Side chains at the interface between a minibinder and a cupin

The target is a cupin from Actinomycetes, possibly one domain of a larger protein. Its binding site combines an exposed strand with a neighbouring, largely hydrophobic helical surface. Every structure and binding outcome here is a computed prediction, and none is measured in an experiment.

Target sequence: MAKLSKDDETARVERMTGYEGRYREADGYTIAFEKFEEGGDFTPFYQGLPDDLCQSHHWGYVVRGRLIMHTPAGDEIVEAGEAYYTAPGHTDELDPGTELVEFSPTDELARTLAVVAQNLASDAS

Starting minibinder, 71 residues: NPPAFRFEVEEGNLRVVVEAYPVPGTRGRRYDVVVTVDRDGEERVVKRFEVRRRNLLQLAYLGLAILRLYR

Computed backbone of the complex, before any changes:
């Protein structure tokens, strides 16, 4: 059994300007509580991945704010109080102040990390 | 001077910070990257290298890779 709160002091914490995420892994899945204080369109963040898109499956729930998922079939909007699922092949945009919890297969996230590390190593040489 | 990009990850006794600073005279095309690892309060720079602007956002993934290496 595992759990995570949005302010868990024992979790892995990732920070960038206007963003804070807390993460915990369990049984092949990663639980993420994320706060997007600045929000914005995160599409540029995926540059360099296959098709320049996120390749992970996500299940989540928007605690507050709004999530806009950019997909090849068009945009999908998730309002606060809604649970969601998104297939691989997307990017995301968030209203300022959005908070959500999201569940993703850990191996899919790890594959993204490996691809980016390889790309950076190739460009550095 | 503040970095153009900063990513931080913390887990347990480890913290990894990746910062990128514009290289003067390159019109925002190149950035000096400094990667710092802090273990139990003992901080050291573990990598320095240069990247192009297109690679800035990928530096978050580098931070995560470094964390896994030191874990």

The binder's first strand pairs with the target strand running from R12 to M16, while its helix lies against target F45, L113, V116 and L120. Each trial mutates the template, meaning the best design so far, and is compared with it. Mutated positions always belong to the binder.

Trial 1. What does Y to L at position 61, in the helix, do?

Result: Computed binding goes down sharply. In the template, Y61 rests against target F45, T112, L113 and V116, whereas the variant has no reliable placement on the target. Leucine may be a poor substitute for a broad ring that spans two target helices.

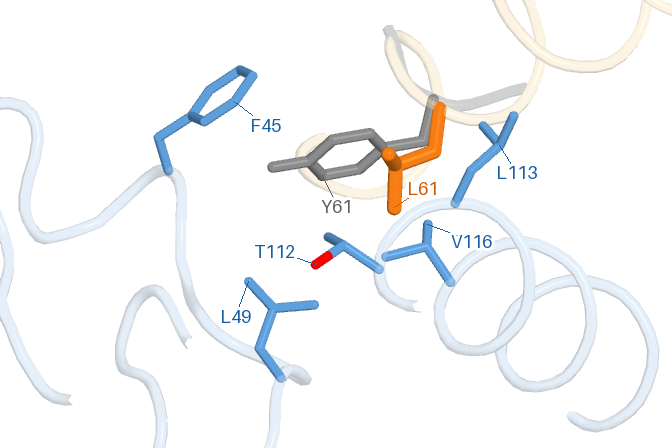
Y to L at position 61, overlaid on the template's pose near target F45, L113 and V116, with the old side chain gray, the new one orange and target residues blue. Each close-up shows one of several predicted models, with close polar atoms joined by dashes; the text follows the consensus of the predictions, so the two can differ.

Trial 2. What follows from F to H at position 5 with A to L at position 65?

Result: The pair is predicted to destabilize the complex greatly. Strand residue F5 originally touches target M16, and helix residue A65 meets target L113. No dependable arrangement remains. Histidine may be too polar for the methionine, or leucine too bulky for alanine's space, but the effects cannot be separated.

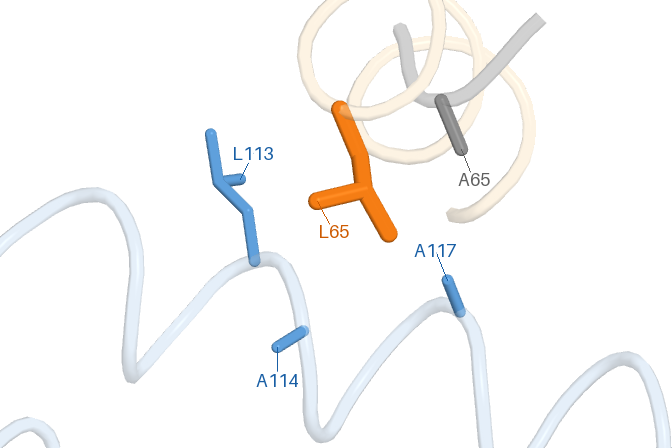
A to L at position 65, with target L113, A114 and A117.

Trial 3. How does L to F at position 57, in the helix, fare?

Result: Computed binding falls a long way. L57 sits against target P44 and F45, and with phenylalanine the binder's position becomes uncertain. Both side chains are hydrophobic, so the rigid ring's size or shape is the likely problem.

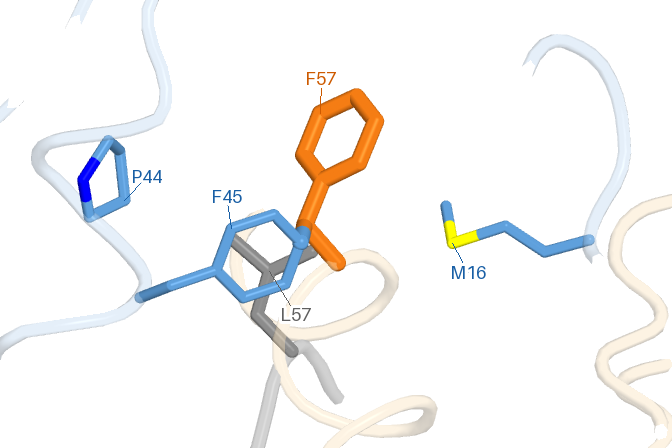
L to F at position 57, with target M16, P44 and F45.

Trial 4. What about Y to F at position 61 with L to F at position 64?

Result: These helix mutations are predicted to destabilize the complex severely. Y61 loses its hydroxyl, while L64, which contacts target E14 and L113, grows into a ring. The variant cannot be placed with confidence, and either change could be responsible.

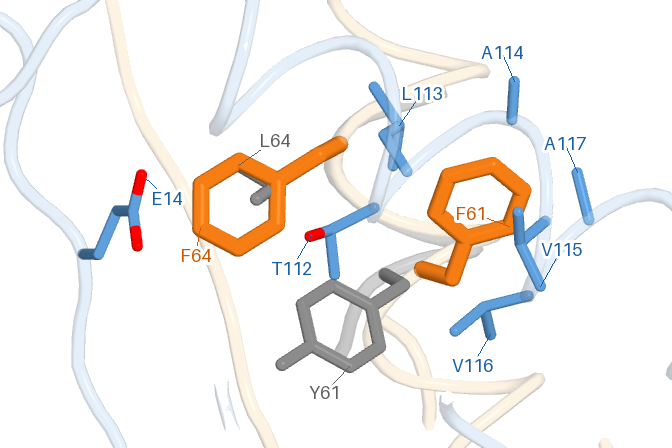
Y to F at position 61 and L to F at position 64, overlaid on the template's pose near target E14, L113 and V116.

Trial 5. What happens with F to L at position 49 and L to H at position 67?

Result: Computed binding goes up, and both mutations enter the template. In the fourth strand, F49 has no consistent target partner, but L49 reaches target A124. In the helix, L67 lies against target R12, which H67 only grazes. The new hydrophobic contact may help, as may a more polar neighbour for the arginine, though neither mutation is tested alone.

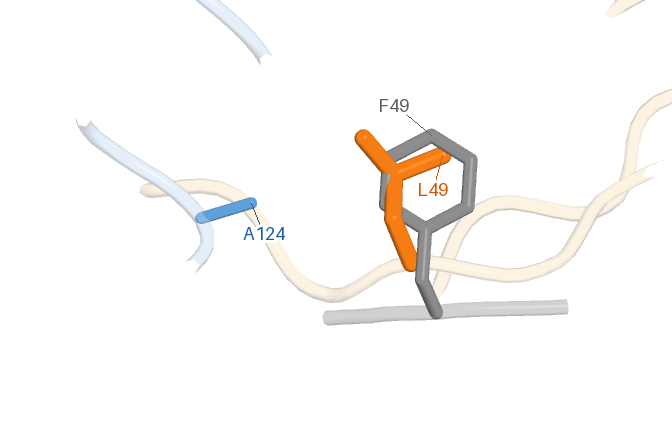
F to L at position 49, with target A124.

Trial 6. How does the template respond to V to Y at position 9 and R to K at position 54?

Result: Computed binding drops steeply. Strand residue V9 nestles against target R12 and E14, while helix residue R54 merely brushes target Q47. The variant finds no convincing fit. Crowding of the paired strands by tyrosine is plausible, but the lysine cannot be ruled out.

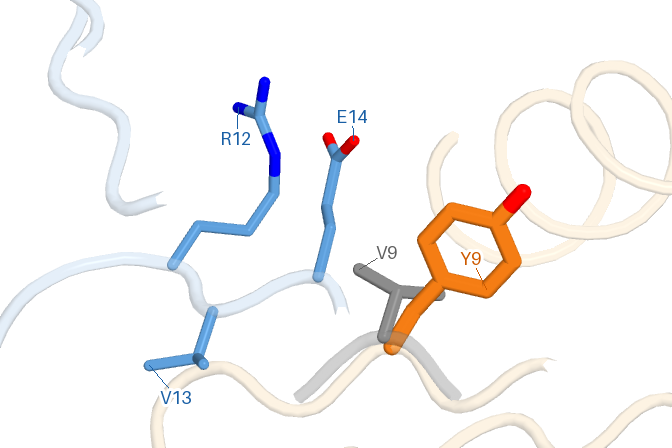
V to Y at position 9, overlaid on the template's pose beside target R12, V13 and E14.

Trial 7. What comes of E to Y at position 8 with Y to L at position 61?

Result: The combination is predicted to destabilize the complex greatly. Strand residue E8 makes a backbone hydrogen bond and a salt bridge with target R15, and tyrosine lacks the charge for that bridge. No trustworthy pose emerges. Since L61 is already costly alone, the share due to position 8 is unclear.

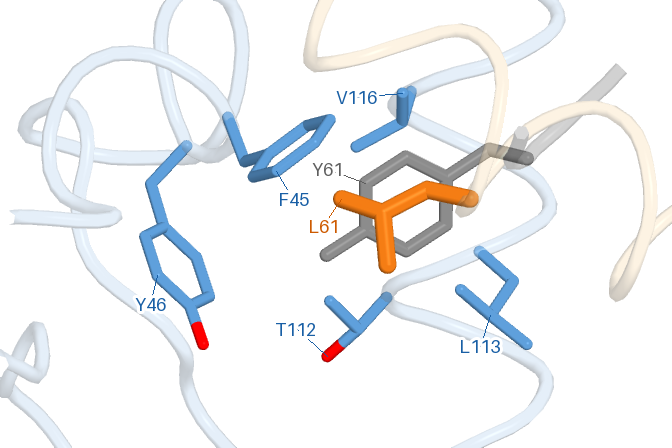
Y to L at position 61, with target F45, Y46, L113 and V116.

Trial 8. What does E to Q at position 8 do by itself?

Result: Computed binding goes far down. Q8 keeps no lasting target contact, losing both the salt bridge and the backbone hydrogen bond to target R15. Glutamine is nearly the same size as glutamate, which suggests that the charge helps hold the strands together.

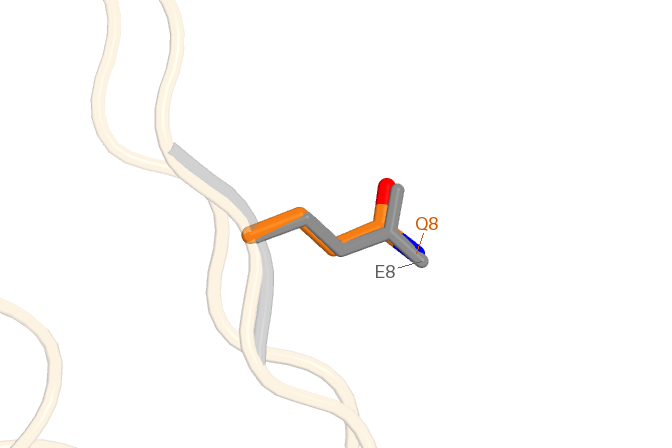
E to Q at position 8, with the old binder overlaid on the new pose and no target residue near enough to draw.

Trial 9. How do R to I at position 6 and L to W at position 59 fare?

Result: Together they are predicted to destabilize the complex strongly. Strand residue R6 only skims target R15, M16 and T17, and helix residue L59 hardly reaches target L120. The variant has no reliable placement, which such light contacts do not explain.

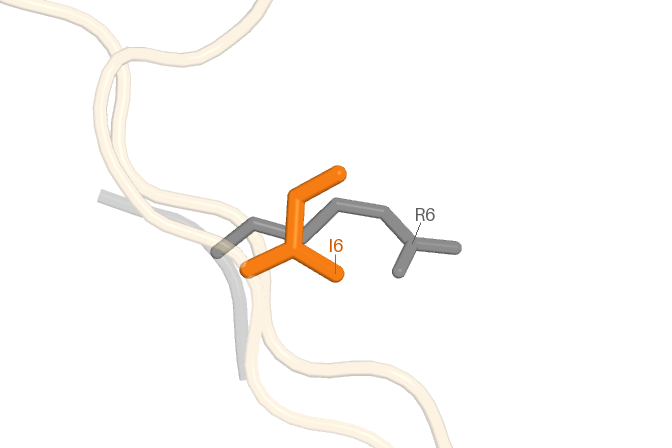
R to I at position 6, with no target residue near enough to draw.

Trial 10. What about R to P at position 6 with Y to F at position 61?

Result: Computed binding goes down heavily, and the bound arrangement is uncertain. Proline lacks a backbone NH and could distort the pairing strand, while F61 removes the hydroxyl from a ring lying against target F45 and T112. The cost of losing that hydroxyl alone remains unknown.

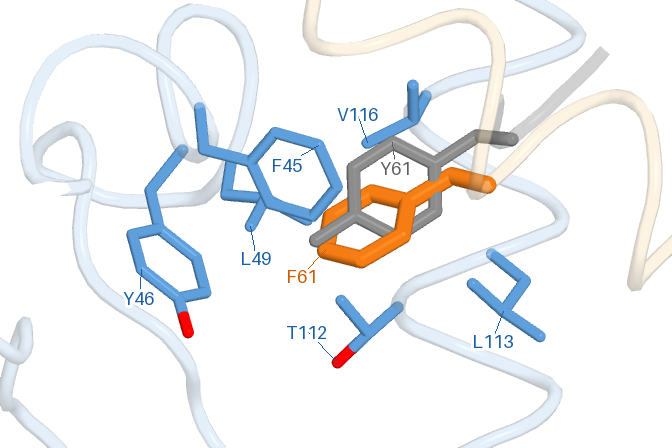
Y to F at position 61, with target F45, Y46, T112 and L113.

Trial 11. What is the effect of L to A at position 64, in the helix?

Result: The mutation is predicted to stabilize the complex and joins the template. L64 touches target E14 and L113, and alanine keeps only the L113 contact. Elsewhere, binder L62 gains target A117, binder R68 gains target A110, and binder L49 moves from target A124 to L120. The smaller side chain probably lets the helix settle more fully against the target.

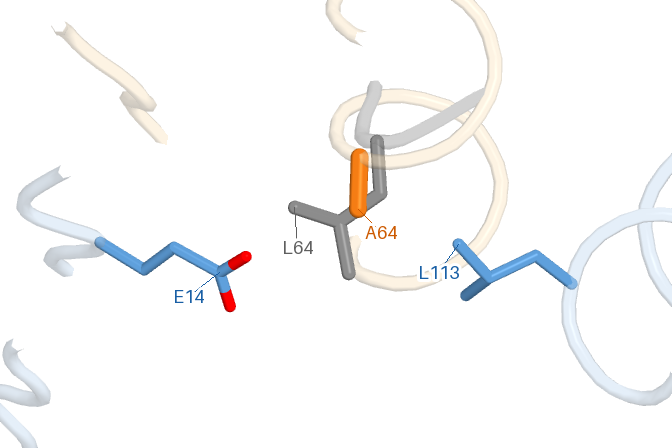
L to A at position 64, with target E14 and L113.

Trial 12. What follows from R to D at position 48 and R to M at position 68?

Result: Computed binding falls sharply. In the helix, M68 still touches target A110 but loses the salt bridge that R68 makes with target E25. Strand position 48 has no regular target contact either way, and binder L49 slips from target L120 back to A124. The lost bridge is a likely cause, although the charge reversal at 48 may contribute.

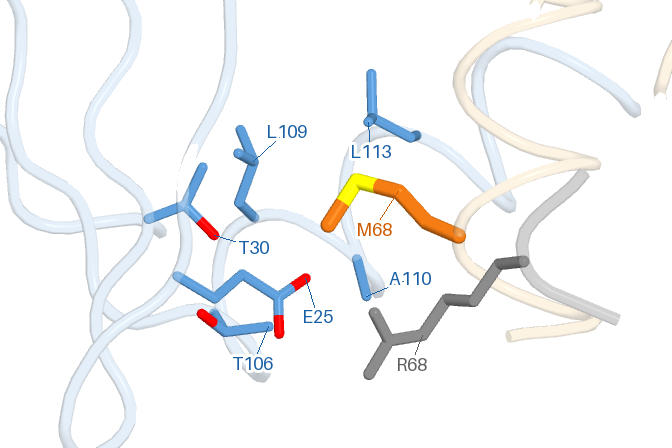
R to M at position 68, with target E25, T106, A110 and L113.

Trial 13. How does Y to V at position 61 fare?

Result: Computed binding goes down. Valine retains target F45, L113 and V116 and trades T112 for A117. Binder L49, L62 and A64 lose their hydrophobic contacts, while new interactions include a salt bridge from binder E10 to target R15. The helix seems to shift without the large ring. Because the template has changed, this does not rank valine against leucine.

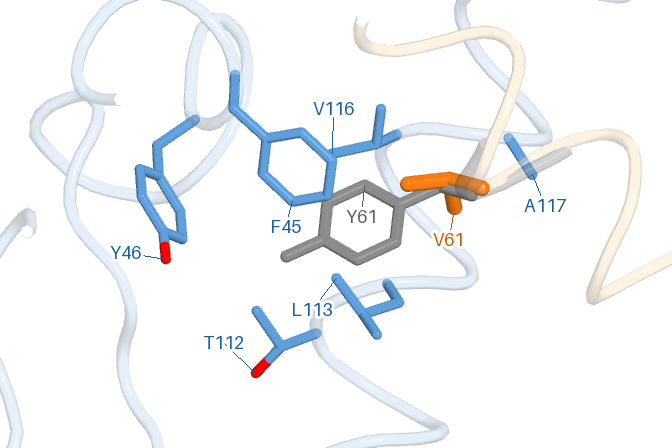
Y to V at position 61, with target F45, T112, L113, V116 and A117.

Trial 14. What does E to M at position 11, in the first strand, do?

Result: It is predicted to destabilize the complex greatly. E11 lies against target R12, and with methionine there is no well-defined bound position. Glutamate may offer a useful attraction to the arginine even without a salt bridge.

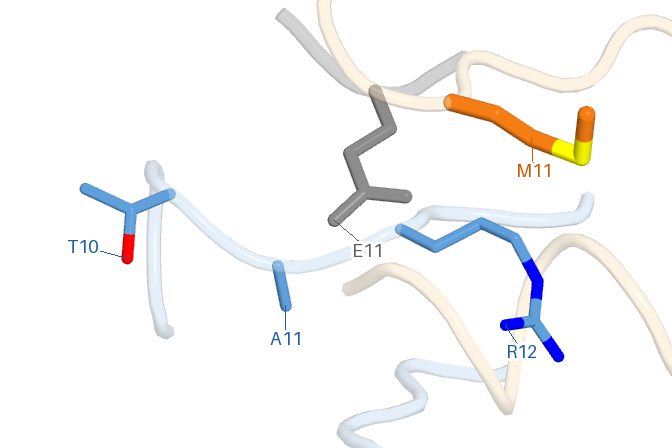
E to M at position 11, overlaid on the template's pose near target T10, A11 and R12.

Trial 15. What happens with E to I at position 11?

Result: Computed binding drops a long way. Isoleucine generally suits strands, yet putting it in glutamate's place beside target R12 leaves no dependable fit. Polarity appears to matter more here than strand preference.

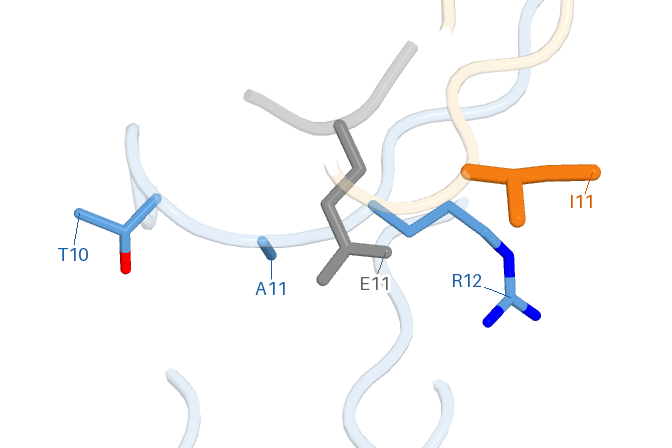
E to I at position 11, overlaid on the template's pose near target T10, A11 and R12.

Trial 16. What comes of E to Q at position 11 with Q to K at position 58?

Result: The pair is predicted to destabilize the complex. Q11 keeps target R12, adds target A11 and hydrogen bonds to the backbone of target T10. In the helix, Q58 hydrogen bonds to the backbones of target F45 and Q47. Lysine keeps the Q47 bond and the V116 contact and reaches target L120, but loses F45. Either that loss or the missing charge at 11 could account for the decline.

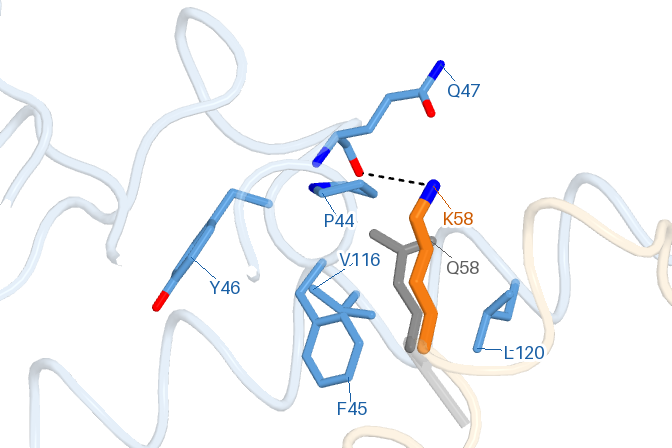
Q to K at position 58, with target F45, Q47, V116 and L120.

Trial 17. How does the template respond to E to F at position 11?

Result: Computed binding goes down steeply. An aromatic ring can stack against arginine, but no credible pose replaces glutamate's contact with target R12. As with methionine and isoleucine, a hydrophobic side chain seems ill suited here.

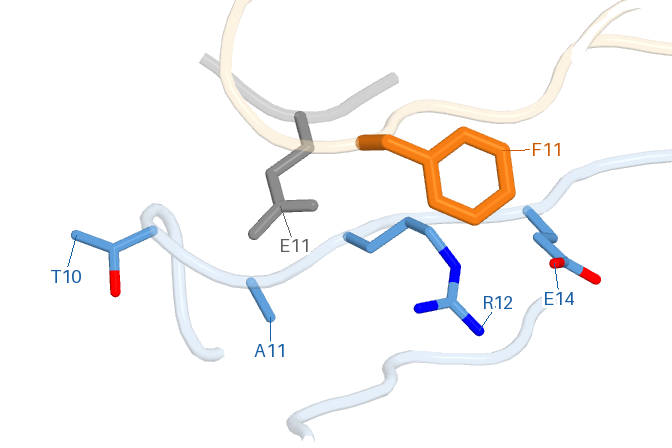
E to F at position 11, overlaid on the template's pose near target T10, A11, R12 and E14.

Trial 18. What is the effect of V to W at position 51, in the fourth strand?

Result: The mutation is predicted to destabilize the complex. Tryptophan rests on target L120, which valine scarcely reaches, but binder L49 and N55 both lose that residue. N55 turns to target P44, and binder Q58 loses target V116. The large ring apparently gains its contact by displacing its neighbours.

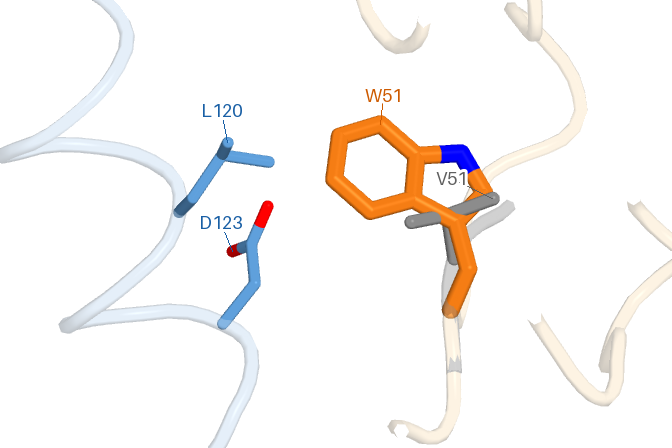
V to W at position 51, with target L120 and D123.

The best design overall carries F to L at position 49, L to A at position 64 and L to H at position 67. Its computed binding is far above that of the start, and its interface is predicted with confidence.

Final sequence: NPPAFRFEVEEGNLRVVVEAYPVPGTRGRRYDVVVTVDRDGEERVVKRLEVRRRNLLQLAYLGAAIHRLYR

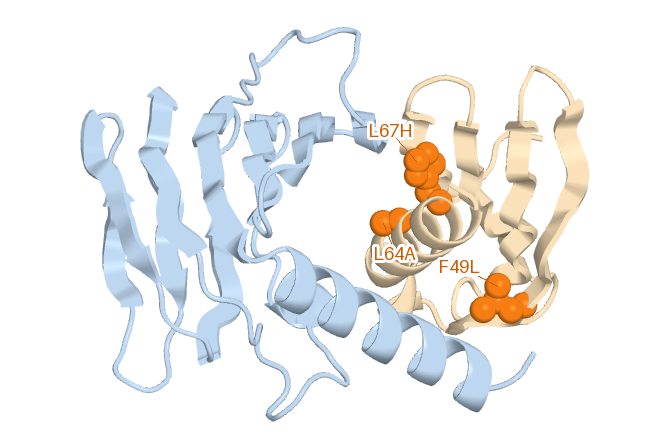
The whole final complex, with the target pale blue, the binder pale orange and side chains that differ from the start as orange spheres.

What does this target want from a binder? Along the strand, the predictions favor backbone pairing of binder E8 and E10 with target R15 and V13, with a negative charge at 8 and glutamate at 11 facing the target's arginines. Binder F5, F7 and V9 supply hydrophobic packing along target M16, E14 and R12.

In the helix, the predictions favor tyrosine at 61 between target F45 and L113, leucine at 57, a small residue at 64, glutamine at 58 to bond with the target backbone, and arginine at 68 to pair with target E25, though the last two preferences rest on double mutations. Binder L49, N55 and L62 together cover target L120. The changes to avoid, by these predictions, are neutralizing position 8, making 11 hydrophobic, replacing the ring at 61 with a smaller aliphatic side chain, and putting bulky aromatics at 51 or 57.